# Antibody recognition of a charged and aromatic glutaredoxin surface

A surface that mixes exposed aromatic rings with acidic and basic side chains poses a double problem: a binder must cover the rings closely while giving each buried charge a partner. The target here, a glutaredoxin domain-containing protein from Gammaproteobacteria, presents such a surface to an antibody Fv.

Target sequence: MPLKALALLLFSLVIADYFHLLEPRLTPNNKSVILYSTSWCRYCEQARDFFTRQNIHFIEKDIERDPIARQEYEQYHGQGVPLIVINDTLMQGFQARRFQQLYEK

Starting design: VH: QVQLVQSGAEVKKPGASVKVSCRASGYTYTYGVSSWVRQAPGQGLEWMGWISLSLGFTDYSQKLQGRVTMTTDTSTNTVYMELRTLQSDDTAVYYCARSDSDDDTASSDEAMTVWGQGTTVTVSS VL: DVVMTQSPLSLPVTLGQPASISCRSSQSLVFFGGSTFLNWFQQGPGQSPRRLIYKASNRASGVPDRFSGSGSGTDFTLKISRVEAEDVGVYYCMQSLGYPDTFGGGTKVEIK

Folding the sequences together gives this model.
């Protein structure tokens, strides 16, 4: 790749990251990730897609269809979907950069 | 095949409330959401919010927060939208919408694939 | 809130000819390198809205292949390759990246 083309590519990537156009890059680790979700939840879909693309292992528990998952969710005092549990840390809703902070801590 | 049938047209005075029903037929729904969208005369579409059918979770537009309440009656497959403290600019056709299936693989993209026929609410002095 | 801007507001077309509708969002509708959360709806005269396109380019079930969506980021286009009489009505784009869902102002398609 010529040097000018590489420089333009790197500049474009910096601009895209600044405007939140690029997905955060995570290194998978041994933390437990549980996604309490429903099938219709658009932020759950975003979390699911993000975890899959980042190769983050997670357990998904549908609180609408699985009574045990609903009981667990209630014990965590969940408010809406998704509720994400990273080891023992709760994340209400899904924000990719907030997840990155909690996951990489 | 799912059909959504809404309650009939209503004429209200300012300060009153209206409660619009939306009944699903042809399929018994356990899961999913019902969305509400309104359209003032000669205007575009305005999202009002949604309610989950089995969990009762809601999310209302900030503009309508405090004036709108959505409820469900699962025994009749009916969702209700109540708008309180009506003003003349609440005159609109009110639509309910939802997924056309109770499919385990359904995504949020399918939430507005079936629409009710609309309910005209006229607020006049 | 994400502002959706459509153009033109009115689009007179000749039967059998192509039509093109533009939609612009005030911020990117791409979720971190993933899907694009842009929808297109059609509303015929006196009718309820009907979804045509989801995720910018996917046709909803039962939508004829003369309808196509394209675009990424903030600029989107709905195309009708050959306009038919039943295509008259108002077309709306809508973002579904995050709540509140917001619609464009609409584009009225009518036969010349």
């Amino acid at each position: 790749m010529p040097l000018k083309a590489l420089a333009l590519l790197l500049f474009s990537l910096v601009i895209a990251d600044y405007f939140h156009l690029l997905e955060p890059r995570l290194t998978p680790n041994n933390k437990s990730v549980i996604l309490y979700s429903t099938s219709w939840c658009r932020y759950c879909e975003q979390a699911r897609d993000f975890f899959t693309r980042q190769n983050i292992h997670f357990i998904e528990k549908d609180i609408e269809r699985d009574p045990i998952a609903r009981q667990e969710y209630e014990q965590y005092h969940g408010q809406g979907v998704p509720l994400i549990v990273i080891n023992d840390t709760l994340m209400q809703g899904f924000q990719a950069r907030r997840f990155q902070q909690l996951y990489e801590k | 095949q799912v059909q959504l049938v809404q309650s009939g047209a209503e004429v209200k005075k300012p300060g009153a409330s209206v409660k619009v029903s939306c009944r699903a037929s042809g399929y018994t729904y356990t899961y999913g959401v019902s969305s509400w969208v309104r359209q003032a005369p000669g205007q575009g579409l305005e999202w009002m919010g949604w309610i989950s059918l089995s969990l009762g979770f809601t999310d209302y537009s900030q503009k309508l927060q405090g004036r709108v309440t959505m409820t469900t009656d699962t025994s009749t497959n009916t969702v209700y939208m109540e708008l309180r403290t009506l003003q003349s600019d609440d005159t609109a056709v009110y639509y309910c919408a939802r997924s056309d299936s109770d499919d385990d693989t359904a995504s949020s993209d399918e939430a507005m694939t079936v629409w009710g026929q609309g309910t005209t609410v006229t607020v006049s002095s | 809130d994400v502002v959706m801007t459509q153009s033109p507001l009115s689009l007179p077309v000749t039967l059998g000819q192509p039509a093109s509708i533009s939609c612009r969002s005030s911020q990117s509708l791409v979720f971190f390198g993933g899907s694009t959360f842009l929808n297109w709806f059609q509303q015929g005269p006196g009718q309820s809205p009907r979804r045509l396109i989801y995720k910018a380019s996917n046709r909803a079930s039962g939508v004829p292949d003369r309808f196509s969506g394209s675009g990424s980021g903030t600029d989107f286009t709905l195309k009708i390759s050959r306009v038919e009489a039943e295509d008259v009505g108002v077309y709306y784009c809508m973002q579904s990246l995050g709540y509140p869902d917001t619609f464009g102002g609409g584009t009225k398609v009518e036969i010349k």

All structures and outcomes come from computation, and none has been measured in an assay. Binder residues are marked VH or VL and numbered sequentially along each chain.

## The VH loops and the rim of VL CDR-L1

The variant combining VH p.Gly32Gln with VL p.Ser28Gly and p.Asp101Thr is predicted to bind worse than the starting design. Beforehand, the VH Gly32 backbone hydrogen-bonds to target Glu64, VL Ser28 grazes target Leu21, and VL Asp101 forms a salt bridge with target Arg42. The variant cannot be placed reliably, so its contacts are unknown and no single substitution can be blamed.

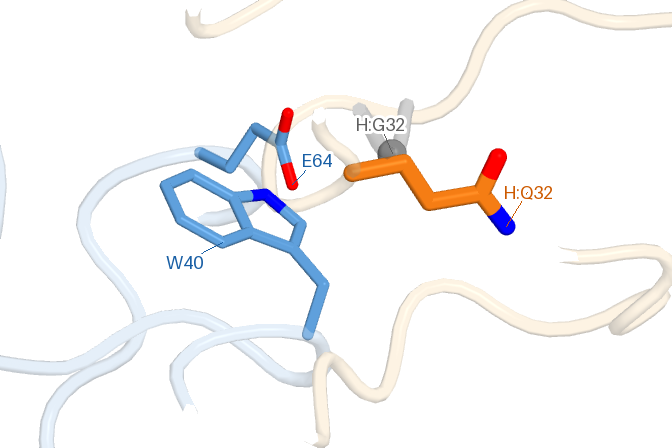
VH p.Gly32Gln, overlaid on the earlier pose near target Trp40 and Glu64, with the old side chain gray, the new one orange and target residues blue. These views use one predicted model apiece and draw its polar contacts as dashes; the discussion ignores those that don't recur across predictions.

With VH p.Gly32Thr alone, the binder's predicted hold is weaker, and the starting design remains the running best. Again no dependable complex emerges. Glycine may supply the close approach or backbone geometry needed to bond with target Glu64, which would disfavor threonine and glutamine alike.

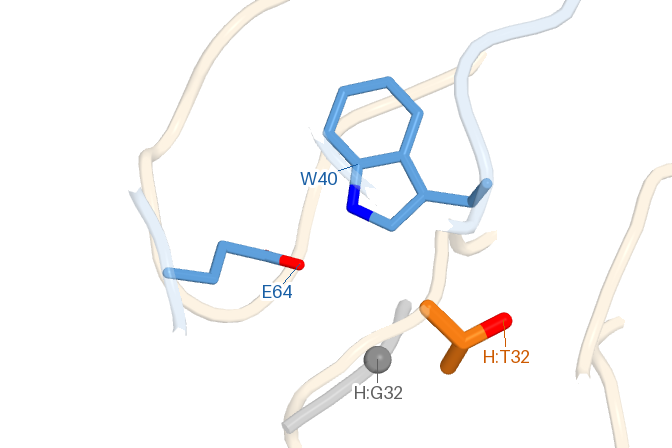
VH p.Gly32Thr beside target Trp40 and Glu64.

VL p.Gly34Ile is expected to make the Fv a tighter binder, and it is carried forward. Glycine only brushes target Arg53, whereas isoleucine lies against both Asp49 and Arg53, a helical turn apart on the target. Charged side chains also have hydrocarbon stems, which probably offer isoleucine a useful surface.

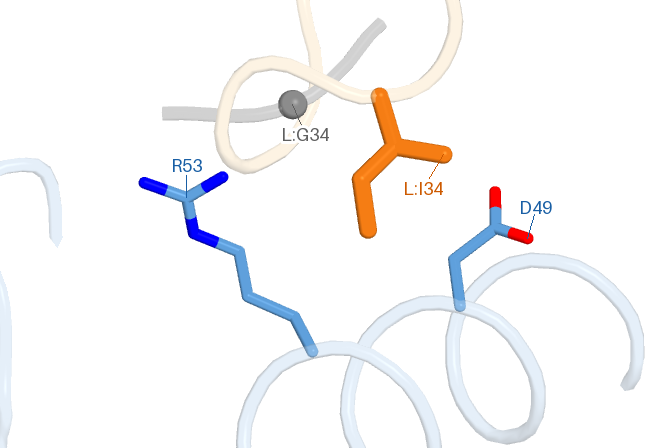
VL p.Gly34Ile beside target Asp49 and Arg53.

## Around target Trp40 and Arg42

For VH p.Leu55Phe with VL p.Ser96Pro and p.Asp101Ser, predicted binding worsens sharply. In the running best, VH Leu55 rests on target Ile63, Glu64 and Arg70, while the VL Ser96 backbone and Asp101 carboxylate hold target Arg42. The new arrangement is uncertain. Serine removes a charge, proline constrains the backbone and phenylalanine adds bulk, and any of these could contribute.

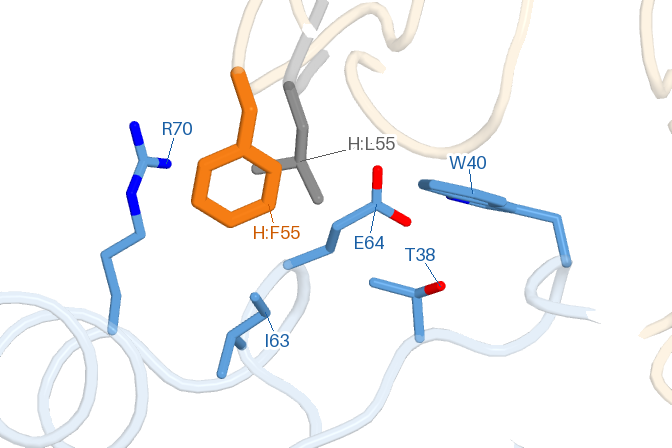
VH p.Leu55Phe among target Thr38, Trp40, Ile63, Glu64 and Arg70.

The VH p.Ser52Thr variant registers a large fall in computed affinity. Serine sits against target Trp40, as do VH Val33 and Trp50, but the threonine variant has no trustworthy placement. Its extra methyl group may crowd a closely fitted pocket around the indole ring.

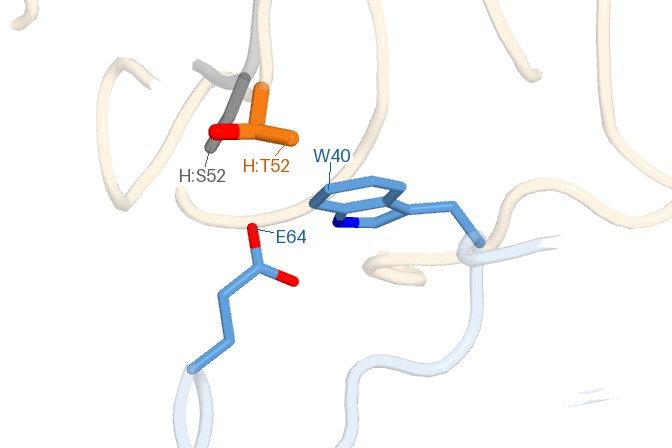
VH p.Ser52Thr, overlaid on the earlier pose near target Trp40 and Glu64.

The variant carrying VH p.Val33Phe and p.Ser108Tyr with VL p.Phe31His is predicted to bind about as well as the running best, and is not retained. VH Phe33 still meets target Trp40. VH Tyr108 also reaches that ring and stays against target Arg42, exchanging a hydrogen bond to target Glu45 for one to the arginine. VL His31 keeps target Gln46 but loses Asp49. Nearby, VL Phe32 trades target Pro24 for Arg53, and VL Phe37 gains target Glu45. These gains and losses may cancel.

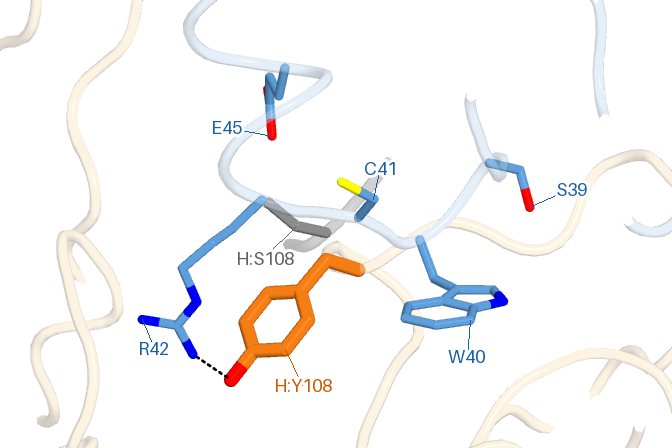
VH p.Ser108Tyr beside target Trp40, Arg42 and Glu45.

With VH p.Val33Pro, VH p.Asp104Gly and VL p.Phe32Tyr, the modelled hold is much stronger, and all three enter the running best. VH Pro33 preserves the contact with target Trp40. VH Gly104 gives up packing and a salt bridge with target Arg65 for a backbone hydrogen bond to target Ser39. VL Tyr32 keeps target Pro24 and Ala96 while exchanging Phe50 for Glu23. Elsewhere, VH Ser54 settles against target Glu64, and VH Ser108 stops packing against target Arg42. Proline may stiffen one loop while glycine lets another approach, but their contributions cannot be separated from that of tyrosine.

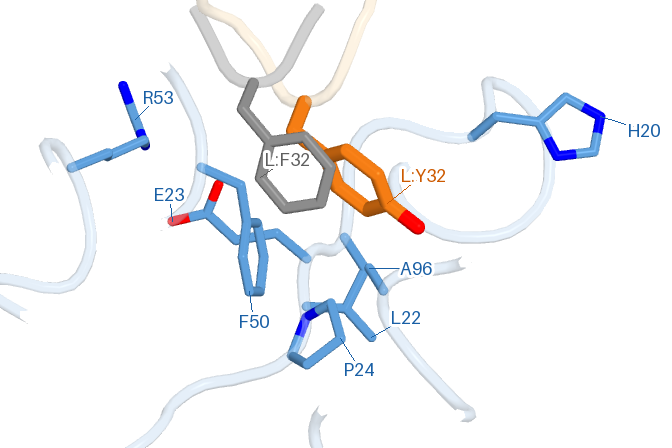
VL p.Phe32Tyr among target Glu23, Pro24, Phe50 and Ala96.

VH p.Thr30Asp and p.Thr105Leu with VL p.Asp101Asn are expected to make a far looser binder. The original threonines are peripheral, with VH Thr30 skimming target Glu64 and VH Thr105 skimming target Ser39 and Arg65. No reliable geometry is available afterwards. Asparagine cannot reproduce the salt bridge to target Arg42, a plausible cause given that the other variants lacking VL Asp101 also fare poorly.

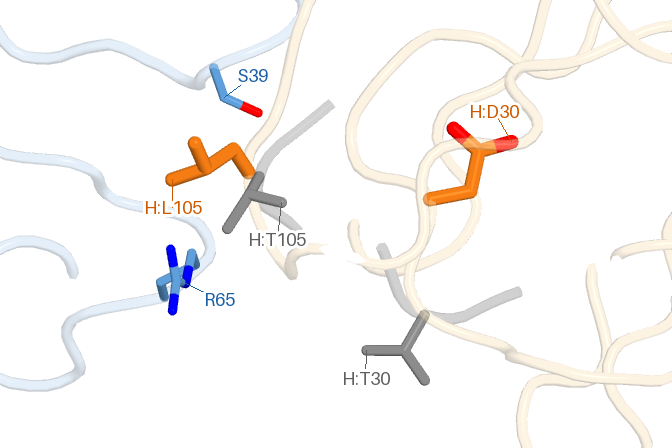
VH p.Thr105Leu and p.Thr30Asp, overlaid on the earlier pose with target Ser39 and Arg65.

For VH p.Leu55Lys and p.Thr105Ile with VL p.Phe31Leu, computed binding worsens greatly. Previously VH Leu55 covers target Ile63 and Glu64, VH Thr105 lightly touches target Ser39 and Arg65, and VL Phe31 meets target Gln46 and Phe50. Burying lysine beside isoleucine could be costly, but the variant's position is too uncertain to identify a cause.

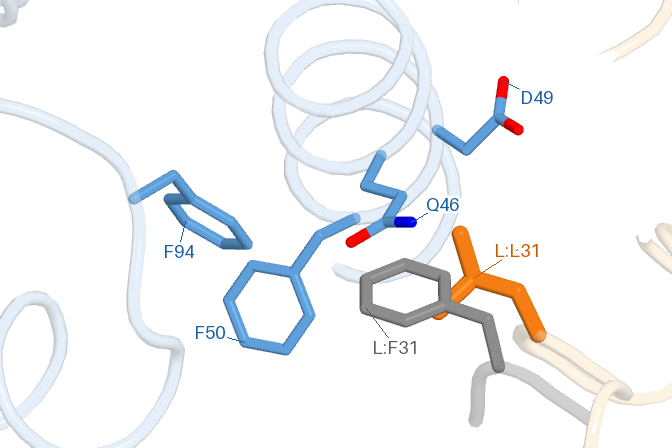
VL p.Phe31Leu, overlaid on the earlier pose near target Gln46, Asp49, Phe50 and Phe94.

The VH p.Ala106Leu variant registers a fall in predicted affinity. Leucine keeps the backbone hydrogen bond to target Ser39 and adds contact with target Trp40, while VH Ser108 regains target Arg42. These contacts do not explain the loss, and show that touching more of the target need not help.

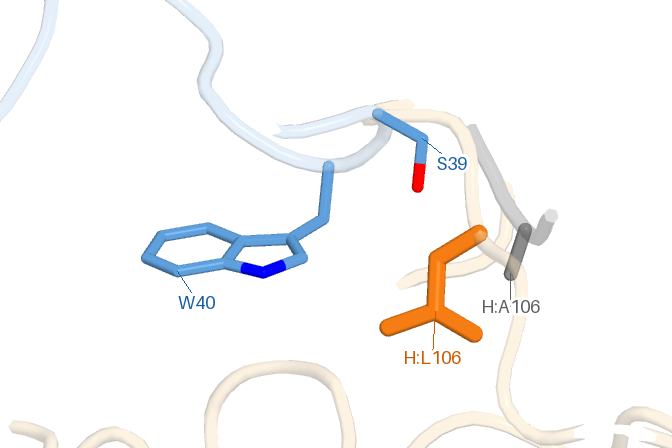
VH p.Ala106Leu beside target Ser39 and Trp40.

## The target's Glu64 loop and Glu45 helix

The VH p.Tyr31Arg variant is predicted to bind about as well as the running best, which stands. Tyrosine lies across target Glu64 and Arg65. Arginine keeps the former contact but brings a like charge near the latter, and VH Ser54 loses its packing against target Glu64. Attraction and repulsion may roughly balance here.

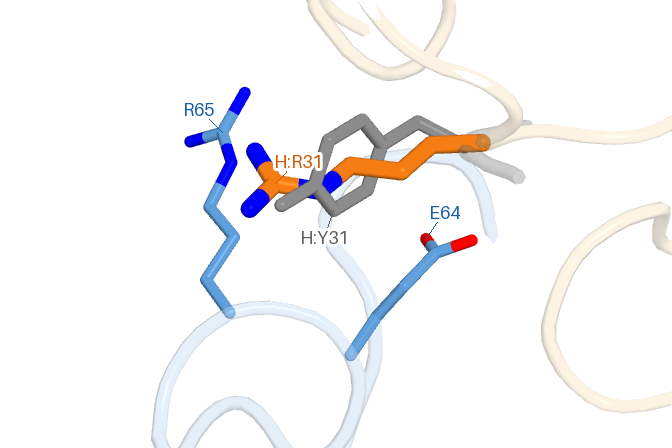
VH p.Tyr31Arg beside target Glu64 and Arg65.

With VH p.Ser54Arg, VL p.Phe31Thr and VL p.Ile34Gln, the modelled hold is essentially unchanged, and none is kept. VH Arg54 loses serine's hydrogen bond and only grazes target Glu64. VL Thr31 retains target Gln46 without Phe50, VL Gln34 reduces the packing against target Asp49 and Arg53 to a light touch on Asp49, and VL Tyr32 leaves target Pro24. The contacts do not account for this tolerance.

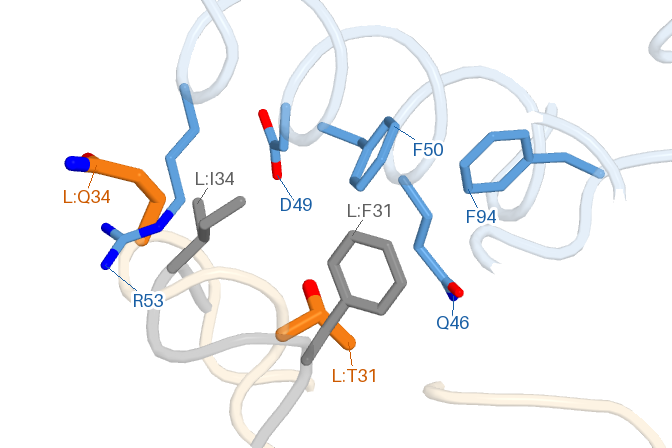
VL p.Phe31Thr and p.Ile34Gln among target Gln46, Asp49, Phe50, Arg53 and Phe94.

VL p.Val30Thr, p.Phe37Tyr and p.Gly98Glu are expected to make a far tighter binder, and all are carried forward. VL Thr30 brushes target His20, where valine has no steady contact. VL Tyr37 turns simple packing against target Glu45 into a hydrogen bond and also meets target Gln46. VL Glu98 rests against target Tyr43, whereas glycine only skims that residue and target Arg42. A hydroxyl suited to a carboxylate and fuller cover of an aromatic ring are both plausible benefits, though neither is tested alone.

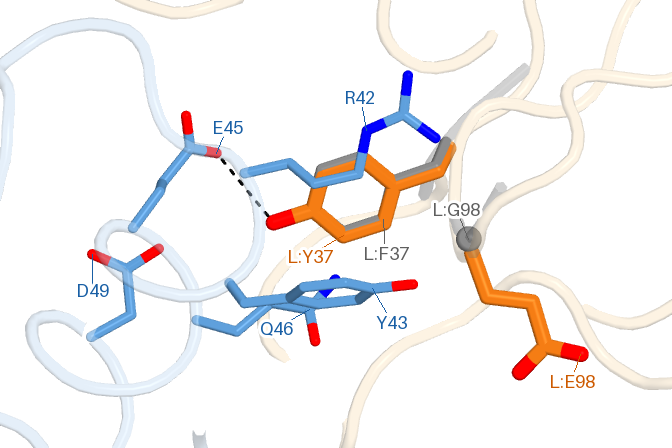
VL p.Phe37Tyr and p.Gly98Glu among target Arg42, Tyr43, Glu45, Gln46 and Asp49.

For VH p.Tyr31Arg, p.Ser108Thr and p.Ala111Leu, predicted binding holds about level, and the running best stays. VH Arg31 contacts target Glu64 and Arg65 as tyrosine does, despite the like charge. VH Thr108 keeps the hydrogen bond to target Glu45 and adds packing against target Trp40, Arg42 and Glu45. VH Leu111 just reaches target Trp40, where alanine makes no steady contact, and the VH Gly104 backbone bond moves from target Ser39 to Arg65. Added bulk near the indole again brings no evident gain.

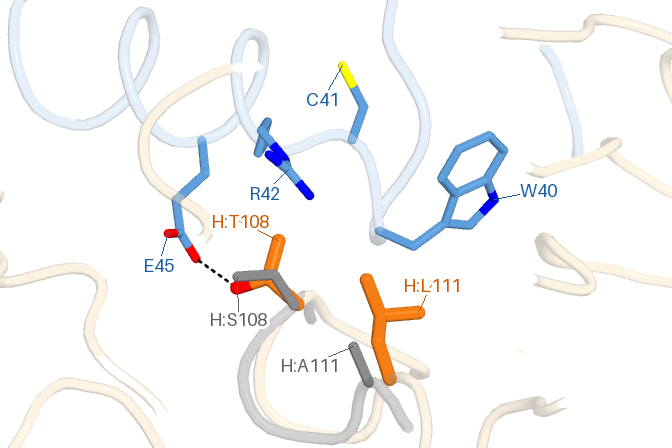
VH p.Ser108Thr and p.Ala111Leu beside target Trp40, Cys41, Arg42 and Glu45.

## The assembled interface

The overall best design carries VH p.Val33Pro and p.Asp104Gly with VL p.Val30Thr, p.Phe32Tyr, p.Gly34Ile, p.Phe37Tyr and p.Gly98Glu. It is predicted to bind far better than the starting design, and its interface is modelled with confidence.

Final design: VH: QVQLVQSGAEVKKPGASVKVSCRASGYTYTYGPSSWVRQAPGQGLEWMGWISLSLGFTDYSQKLQGRVTMTTDTSTNTVYMELRTLQSDDTAVYYCARSDSDDGTASSDEAMTVWGQGTTVTVSS VL: DVVMTQSPLSLPVTLGQPASISCRSSQSLTFYGISTYLNWFQQGPGQSPRRLIYKASNRASGVPDRFSGSGSGTDFTLKISRVEAEDVGVYYCMQSLEYPDTFGGGTKVEIK

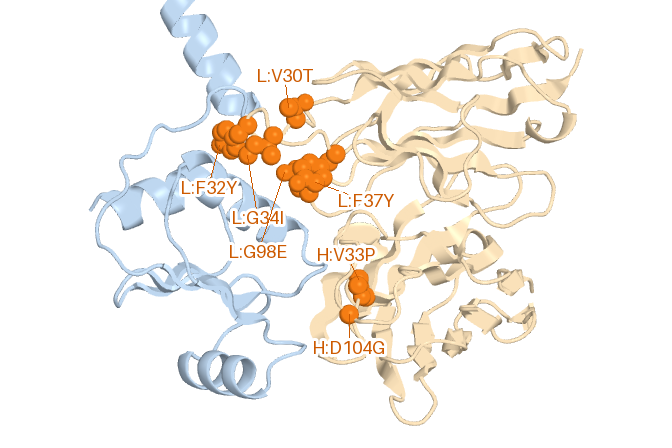
The whole final complex, with the target pale blue, the binder pale orange and side chains that differ from the start as orange spheres.

The predictions favor a close fit around target Trp40, supplied by VH Pro33, Trp50 and Ser52. They also favor small residues where the backbone makes the hydrogen bond: VH Gly32 at target Glu64, and VH Gly104 and Ala106 at target Ser39. Hydrophobic VH Leu55 and Phe57 cover target Ile63, while VL Asp101 and Lys55 offer opposite charges to target Arg42 and Glu45.

Along the target helix, the predictions favor isoleucine over glycine at VL 34, the only gain traced to a single substitution, although glutamine is tolerated in combination. A hydrogen-bonding tyrosine at VL 37, a side chain reaching target Tyr43 from VL 98 and tyrosine at VL 32 are supported only as members of groups. VH 31, 54 and 108 and VL 31 appear more permissive. The predictions argue against enlarging VH Gly32, Ser52 or Ala106 and, less directly, against removing the charge of VL Asp101 or replacing VH Leu55.